Student: The target is a DUF4298 domain-containing protein from a Methanophagales archaeon.

Target sequence: MAVDYANALMEYIKSEKDAKRLRVIELGVRKMLEHELIEIEEKCEKYKKSEERFISKYNMDFNEFERGFKEGEFPEDSDMDYVEWYAMHDAYDYWKKKYAILEGVLR

Starting binder: SKRLRRLKRAWKKFLRKYARANGLSASFLDELDEDSDSESEAEVSEEERRKREGLEDAMEAMERFLPKMEAEEEEEEEQ

Structure prediction before any mutation:
């Protein structure tokens, strides 16, 4: 459904010759994307904050922890910490990359 | 492999804990092939929507993790 509206908007923009109407549409799209950036930034902050608990617990960053974990340097009861930390770290990385792409489009 | 099975169990345990903490269903984790029609599509609060998005992000992290770990095990077996 969202894709259908995006395609319809694109077709309308292609057919519209009035510069004032096009500028109104551009402003609306820009505002929507700026709102999306705010939501993505909130996700990034949430996941980064969730990682801080583990960084404090193990006194290392995730890459150091993952390397040691894969080499068997931690007890088996750290499995839950590993998968939970992986989830937070992976989600942060995913949304940070989306933020950078979208921000680049707006600049 | 033994490590992969151990981590799959840890992922399921984590996702179940996460869903329970947020009042979300995790029954699909027990029966991946089962067709569930019990989807609640009533009007959803913004708070509930945010909690569902958090679970979705965690599930997507698992979905990216598993193929990566499987590939690493295949490389180790080719030695």

Tutor: All structures and binding effects here are computed estimates, and none has been tested experimentally.

Student: What happens if the binder's Arg6 goes to Val and Phe14 to Leu?

Tutor: Both sit in helix 1. Arg6 touches target Glu76 and forms a salt bridge with Asp79, while Phe14 lies against target Met80, Val83, Glu84 and Ala87. The mutant is expected to reduce affinity sharply, and it has no reliable docked position. Losing a charge pair and an aromatic ring together may be too much.

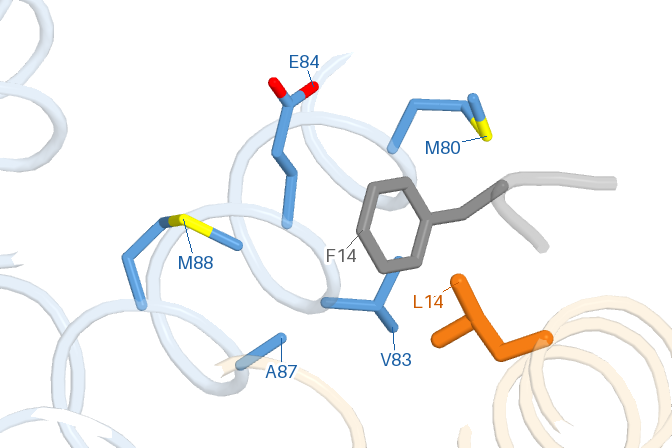
Phe14 to Leu, overlaid on the parent's pose near target Met80, Val83, Glu84 and Ala87, with the old side chain gray, the new orange and target residues blue. In every panel, a dashed line is a polar contact in that particular model; the text follows the consensus of the predictions, so the two can differ.

Student: How about Ala10 to Ser with Phe14 to Ile?

Tutor: Ala10, a turn from that same ring, nestles against target Asp79 and Val83. The modelled interaction gets much weaker. Ser10 keeps only Val83, and Ile14 misses target Ala87. A polar serine and a branched isoleucine probably fit this largely nonpolar patch less well.

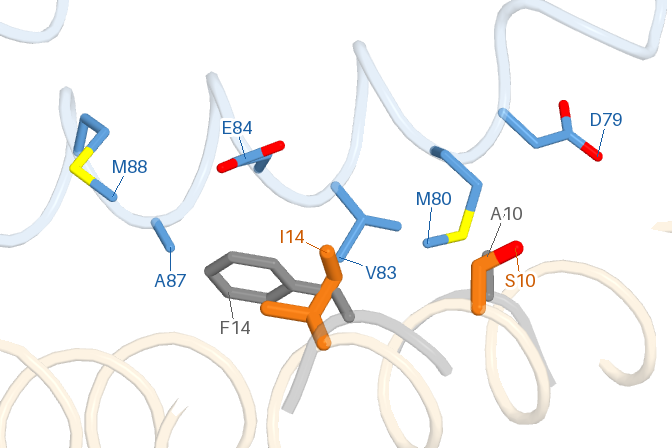
Ala10 to Ser and Phe14 to Ile, near target Asp79, Met80, Val83 and Ala87.

Student: And Phe65 to Asp?

Tutor: Phe65, in helix 3, rests against target Tyr82 and Tyr86. This single mutation is predicted to be severely damaging, leaving no trustworthy complex. Aspartate likely fails because it replaces aromatic packing with a charge that is costly to bury.

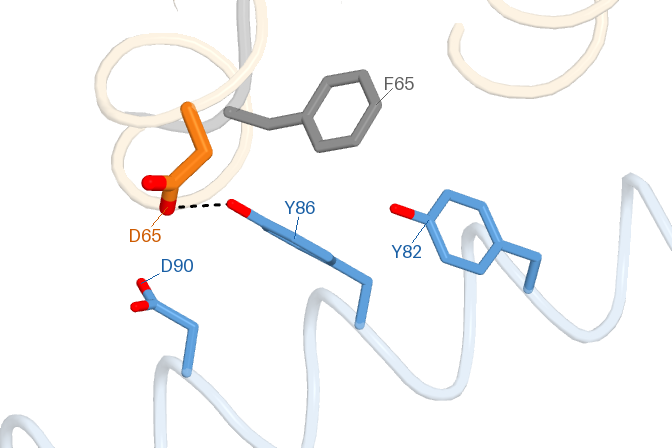
Phe65 to Asp, with target Tyr82, Tyr86 and Asp90.

Student: What does Ala58 to Leu do?

Tutor: Ala58, also in helix 3, has no lasting contact with the target. The mutation is expected to enhance affinity. Leu58 reaches target Ala87 and Met88, apparently covering nonpolar surface that alanine is too short to meet. This becomes the parent sequence.

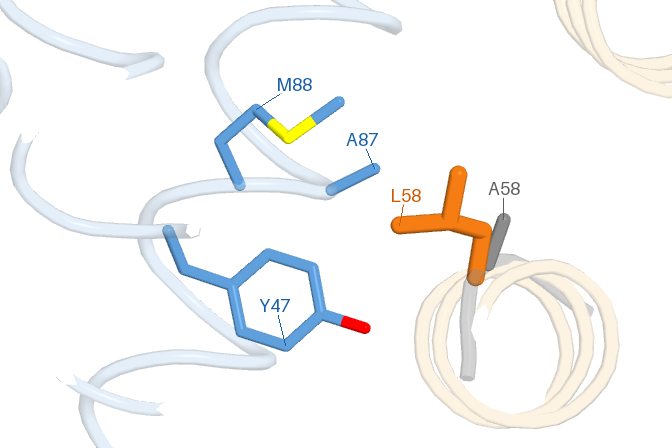
Ala58 to Leu, with target Tyr47, Ala87 and Met88.

Student: What about Ser25 to Pro and Arg50 to Ile?

Tutor: Ser25 lies in a loop without steady target contact, and Arg50 in helix 3 pairs with target Glu42. The modelled interaction gets stronger, so both mutations are kept. Neither new residue holds on to the target, and the contacts don't explain the gain. Proline might stiffen the loop, but that is a guess.

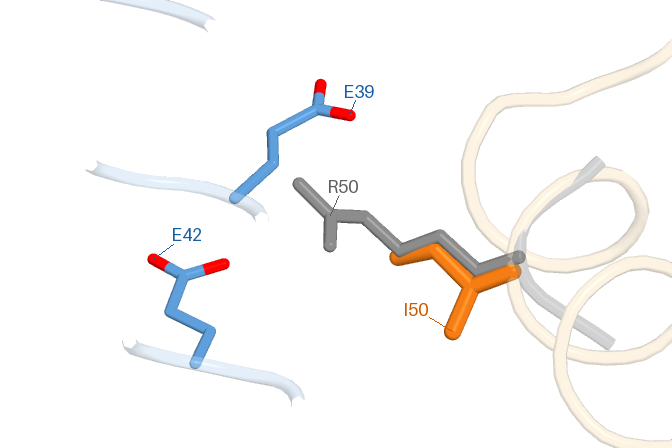
Arg50 to Ile, with target Glu39 and Glu42.

Student: Suppose Met62 goes to Arg and Glu72 to Tyr.

Tutor: In helix 3, Met62 has no regular target partner, while Glu72 makes a salt bridge with target Lys70. The pair is predicted to be advantageous and joins the parent sequence. Tyr72 lies against Lys70, and binder Met69 now meets target Tyr82. A ring can suit lysine's long carbon chain, though Arg62 may contribute without engaging the target.

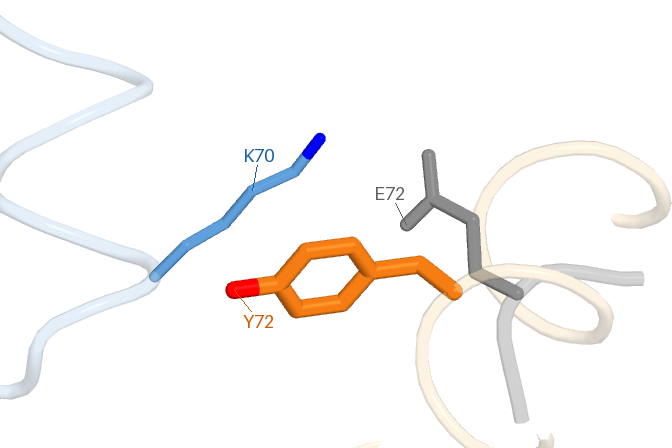
Glu72 to Tyr, beside target Lys70.

Student: What if Arg3 and Arg6 both go to Ile?

Tutor: Arg3, in helix 1, hydrogen-bonds to the backbone of target Phe69 and Lys70, and Arg6 now bridges to both target Glu76 and Asp79. The mutant is expected to reduce affinity. Ile3 loses contact and Ile6 only grazes Asp79. This polar edge seems to need long side chains that donate hydrogen bonds. The parent sequence stays.

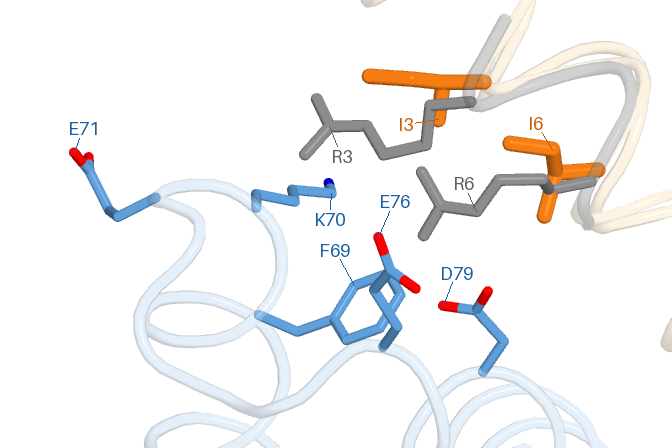
Arg3 to Ile and Arg6 to Ile, near target Phe69, Lys70, Glu76 and Asp79.

Student: How do Leu7 to Trp and Glu53 to Asp fare?

Tutor: Leu7 in helix 1 fits among target Phe69, Asp79 and Tyr82. Glu53 in helix 3 pairs with target Lys43 but lies near the like-charged Glu39. The modelled interaction gets weaker. Asp53 retains the salt bridge, whereas Trp7 loses Asp79, and binder Arg3 and Met69 give up some contacts. The bulky ring may unsettle its neighbors.

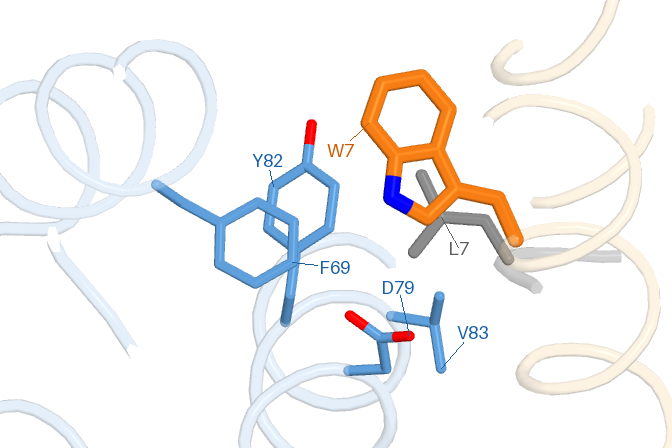
Leu7 to Trp, with target Phe69, Asp79, Tyr82 and Val83.

Student: And Phe14 to Tyr with Ala61 to Arg?

Tutor: Phe14 now touches target Met80, Glu84, Ala87 and Met88, and Ala61 in helix 3 sits against target Ala87 and Asp90. The combination is predicted to be damaging. Arg61 gains a salt bridge with Asp90, but Tyr14 leaves Ala87 and Met88, and binder Glu53 and Asp57 release target Lys43. The added bulk may shift the helices.

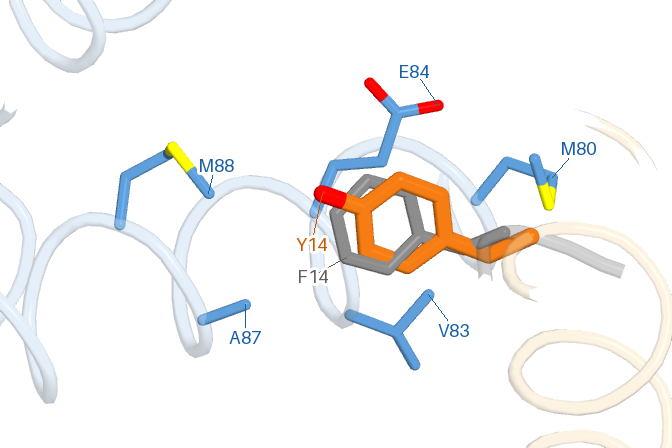
Phe14 to Tyr, with target Met80, Val83, Glu84, Ala87 and Met88.

Student: What comes of Asp57 to Val and Ala61 to Asn?

Tutor: Asp57, a turn from Ala61 and its snug site, pairs with target Lys43 and hydrogen-bonds to Tyr47 and Trp95. A steep fall in affinity is expected, and no dependable binding arrangement emerges. Valine can make none of those polar bonds, and asparagine may crowd target Ala87 and Asp90.

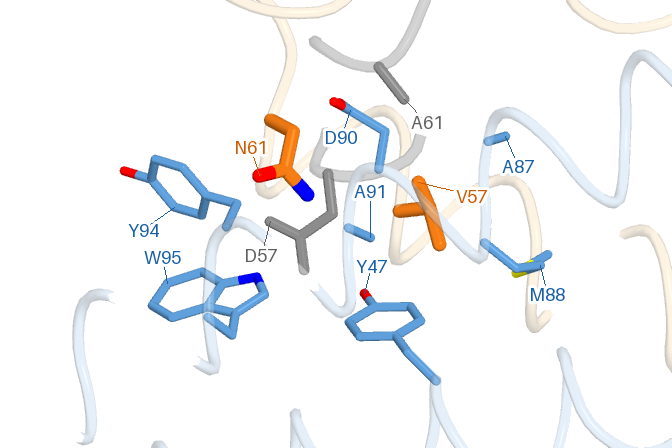
Asp57 to Val and Ala61 to Asn, near target Tyr47, Ala87, Asp90 and Trp95.

Student: Take Phe14 to Leu, this time with Glu53 to Met.

Tutor: These replace the ring spanning target Met80 to Met88 and an acid paired with target Lys43. The modelled interaction weakens. Leu14 touches Met80, Val83 and Glu84 but not Ala87 or Met88, and Met53 only brushes Lys43. Isoleucine and tyrosine at 14 also miss Ala87, suggesting that phenylalanine's shape matters.

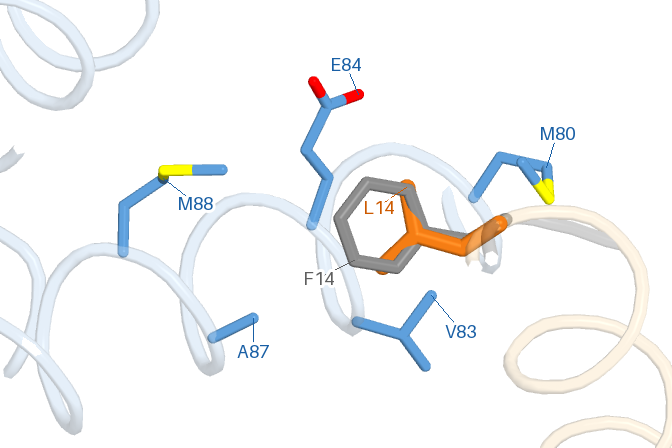
Phe14 to Leu, with target Met80, Val83, Glu84, Ala87 and Met88.

Student: What about Leu7 to Met and Trp11 to Arg?

Tutor: Leu7 adjoins target Phe69 and Tyr82, and Trp11, a turn along, covers target Val83, Tyr86 and Ala87. This mutant is predicted to be highly damaging, and its placement on the target is uncertain. Methionine is a mild substitution, so the likelier cause is putting a charge where a broad ring covers nonpolar surface.

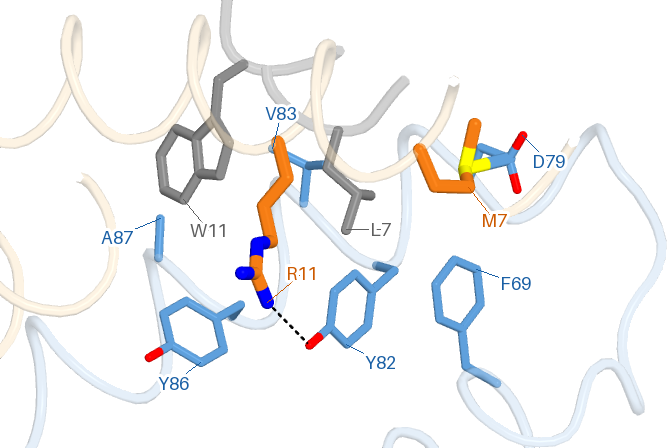
Leu7 to Met and Trp11 to Arg, near target Phe69, Tyr82, Val83, Tyr86 and Ala87.

Student: How does Arg6 to Lys with Glu53 to Gln compare?

Tutor: Arg6 pairs with target Glu76 and Asp79, and Glu53 with target Lys43. These mutations are expected to reduce affinity. Lys6 holds only Glu76, Gln53 hardly meets Lys43, and binder Arg3 loses its hold on target Lys70. Arginine's broad charged tip may span neighboring acids better than lysine's.

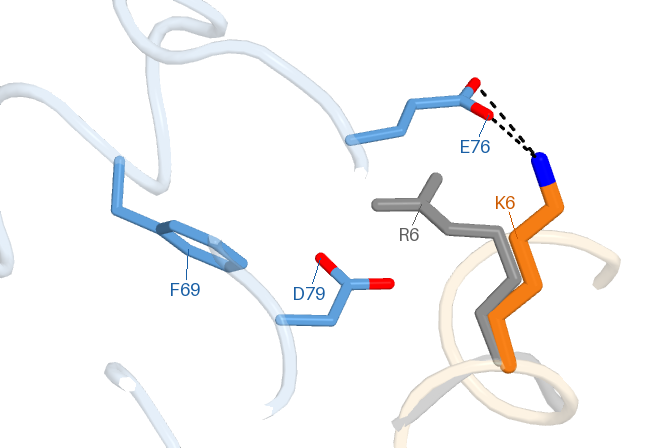
Arg6 to Lys, with target Phe69, Glu76 and Asp79.

Student: And Trp11 to Glu with Arg64 to Tyr?

Tutor: Trp11 covers the patch around target Val83 and Tyr86, while Arg64 in helix 3 lies along target Tyr94 and pairs with Asp90. The modelled interaction gets far weaker, with no convincing docked structure. Nonpolar surface probably suits glutamate no better than arginine at 11, and Tyr64 cannot form the salt bridge.

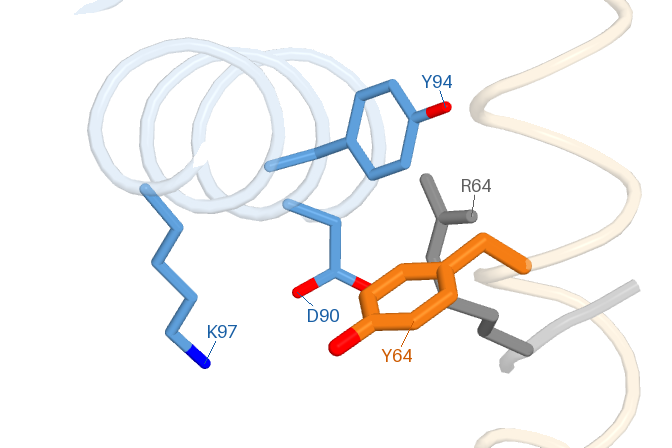
Arg64 to Tyr, with target Asp90, Tyr94 and Lys97.

Student: What does Asp37 to Gly do?

Tutor: Asp37 is in helix 2 and makes no consistent target contact. The mutation is predicted to be tolerated, with about the same affinity. Gly37 also stays clear of the target, which likely explains the indifference. The parent sequence keeps Asp37.

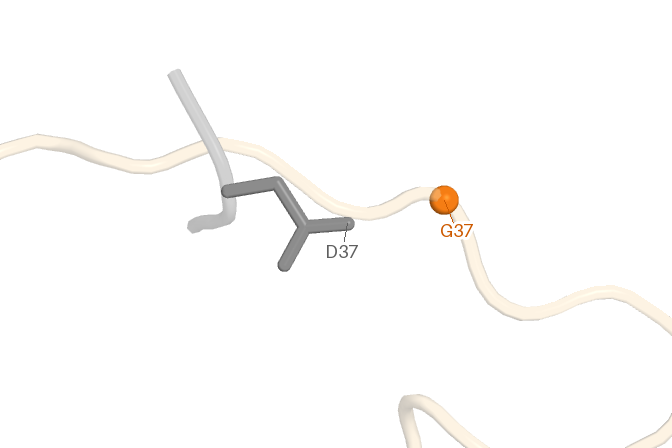
Asp37 to Gly, with the old binder overlaid on the new pose and no target residue near enough to draw.

Student: What if Phe65 goes to Leu and Lys68 to Glu?

Tutor: Phe65 lies against target Tyr82 and Tyr86, and Lys68, a turn further on, skims Tyr86. The mutant is expected to reduce affinity greatly. Leu65 still touches both tyrosines, but Glu68 makes no lasting contact, and binder Leu7, Phe14 and Arg64 each lose a partner. Leucine may underfill the site, and the charge reversal could hurt near this acidic face.

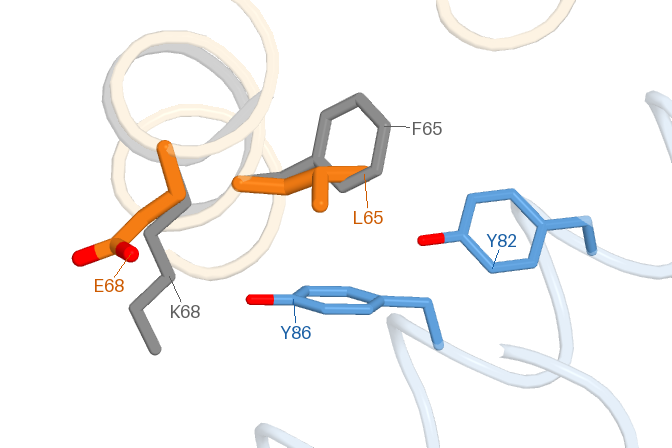
Phe65 to Leu and Lys68 to Glu, with target Tyr82 and Tyr86.

Student: What about Glu53 to Ala alone?

Tutor: Glu53 lies between the attraction of target Lys43 and the repulsion of Glu39. Predicted affinity is essentially unchanged, and the parent sequence stands. Ala53 scarcely reaches Lys43, so the lost attraction and relieved repulsion may cancel. This also suggests that the earlier mutants involving position 53 suffer mainly from their other mutations.

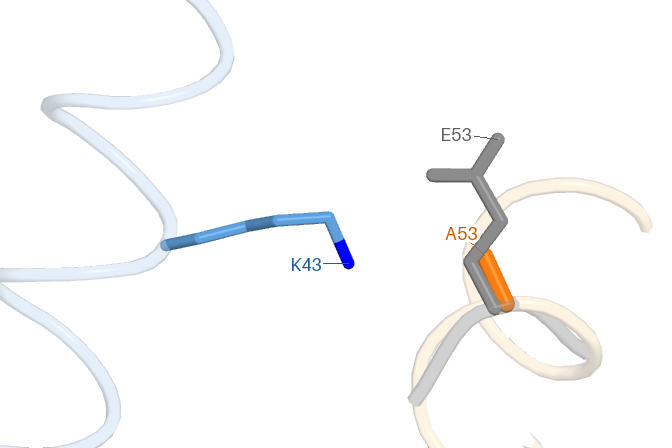
Glu53 to Ala, beside target Lys43.

Student: And Ala61 to Arg with Phe65 to Met?

Tutor: Ala61 meets target Ala87 and Asp90, and Phe65 meets target Tyr82 and Tyr86. Together the mutations are predicted to be very damaging. Arg61 again pairs with Asp90, and Met65 adds target Val83, but binder Leu7, Trp11 and Phe14 all shed contacts. Local gains seem to come at the expense of helix 1's fit.

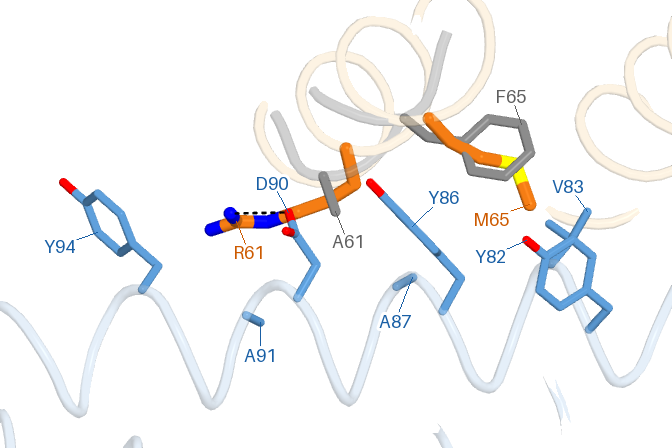
Ala61 to Arg and Phe65 to Met, near target Tyr82, Tyr86, Ala87 and Asp90.

Student: How do Leu58 to Val and Tyr72 to Trp turn out?

Tutor: Leu58 touches target Ala87 and Met88, and Tyr72 lies on target Lys70. The modelled interaction gets weaker. Trp72 adds target Glu66, but Val58 only just reaches its partners, and binder Arg3 and Phe14 lose contacts. Valine, like alanine, is probably too short, though tryptophan may share the blame.

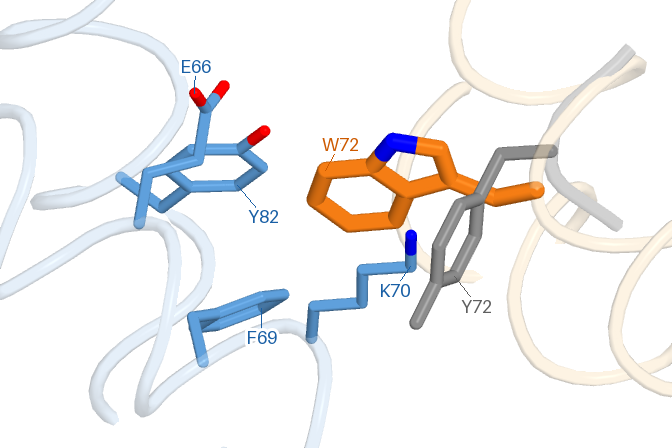
Tyr72 to Trp, with target Glu66, Phe69, Lys70 and Tyr82.

Student: Which design is best overall?

Tutor: The parent sequence carrying Ser25 to Pro, Arg50 to Ile, Ala58 to Leu, Met62 to Arg and Glu72 to Tyr. Its modelled interaction is far stronger than the starting binder's, and its interface is confidently predicted.

Final binder: SKRLRRLKRAWKKFLRKYARANGLPASFLDELDEDSDSESEAEVSEEERIKREGLEDLMEARERFLPKMEAYEEEEEEQ

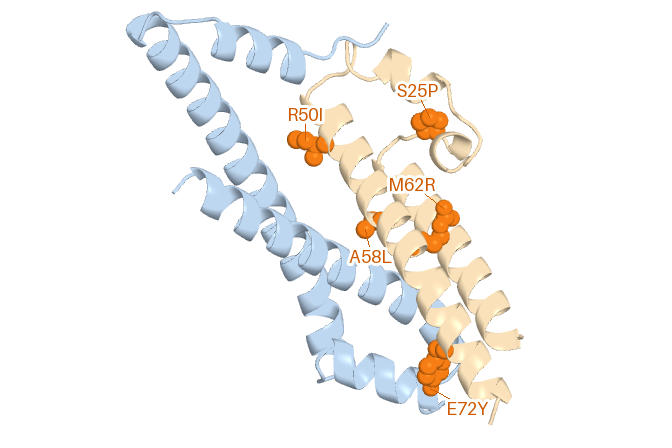
The final complex, with the target pale blue, the binder pale orange and side chains that differ from the start as orange spheres.

Student: So what does this target want from a binder?

Tutor: The predictions favor a hydrophobic core from binder helices 1 and 3, laid along the target from Met80 to Met88. That means leucine at 7 and 58, aromatic Trp11, Phe14 and Phe65, and small alanines at 10 and 61.

Around that core, they favor binder Arg3 reaching the target backbone at Phe69 and Lys70, Arg6 facing target Glu76 and Asp79, and Arg64 facing target Asp90. Binder Asp57 suits target Lys43, Tyr47 and Trp95, and binder Tyr72 suits target Lys70. Binder positions 37 and 53 look more forgiving. Since most mutations come in pairs, the evidence for single positions is firmest at 37, 53, 58 and 65.

The predictions argue against putting charges in the core, shrinking its rings, adding bulk at 7 or 61, or removing the polar groups at 3, 6 and 57. An extra salt bridge is not expected to help if the surrounding fit suffers.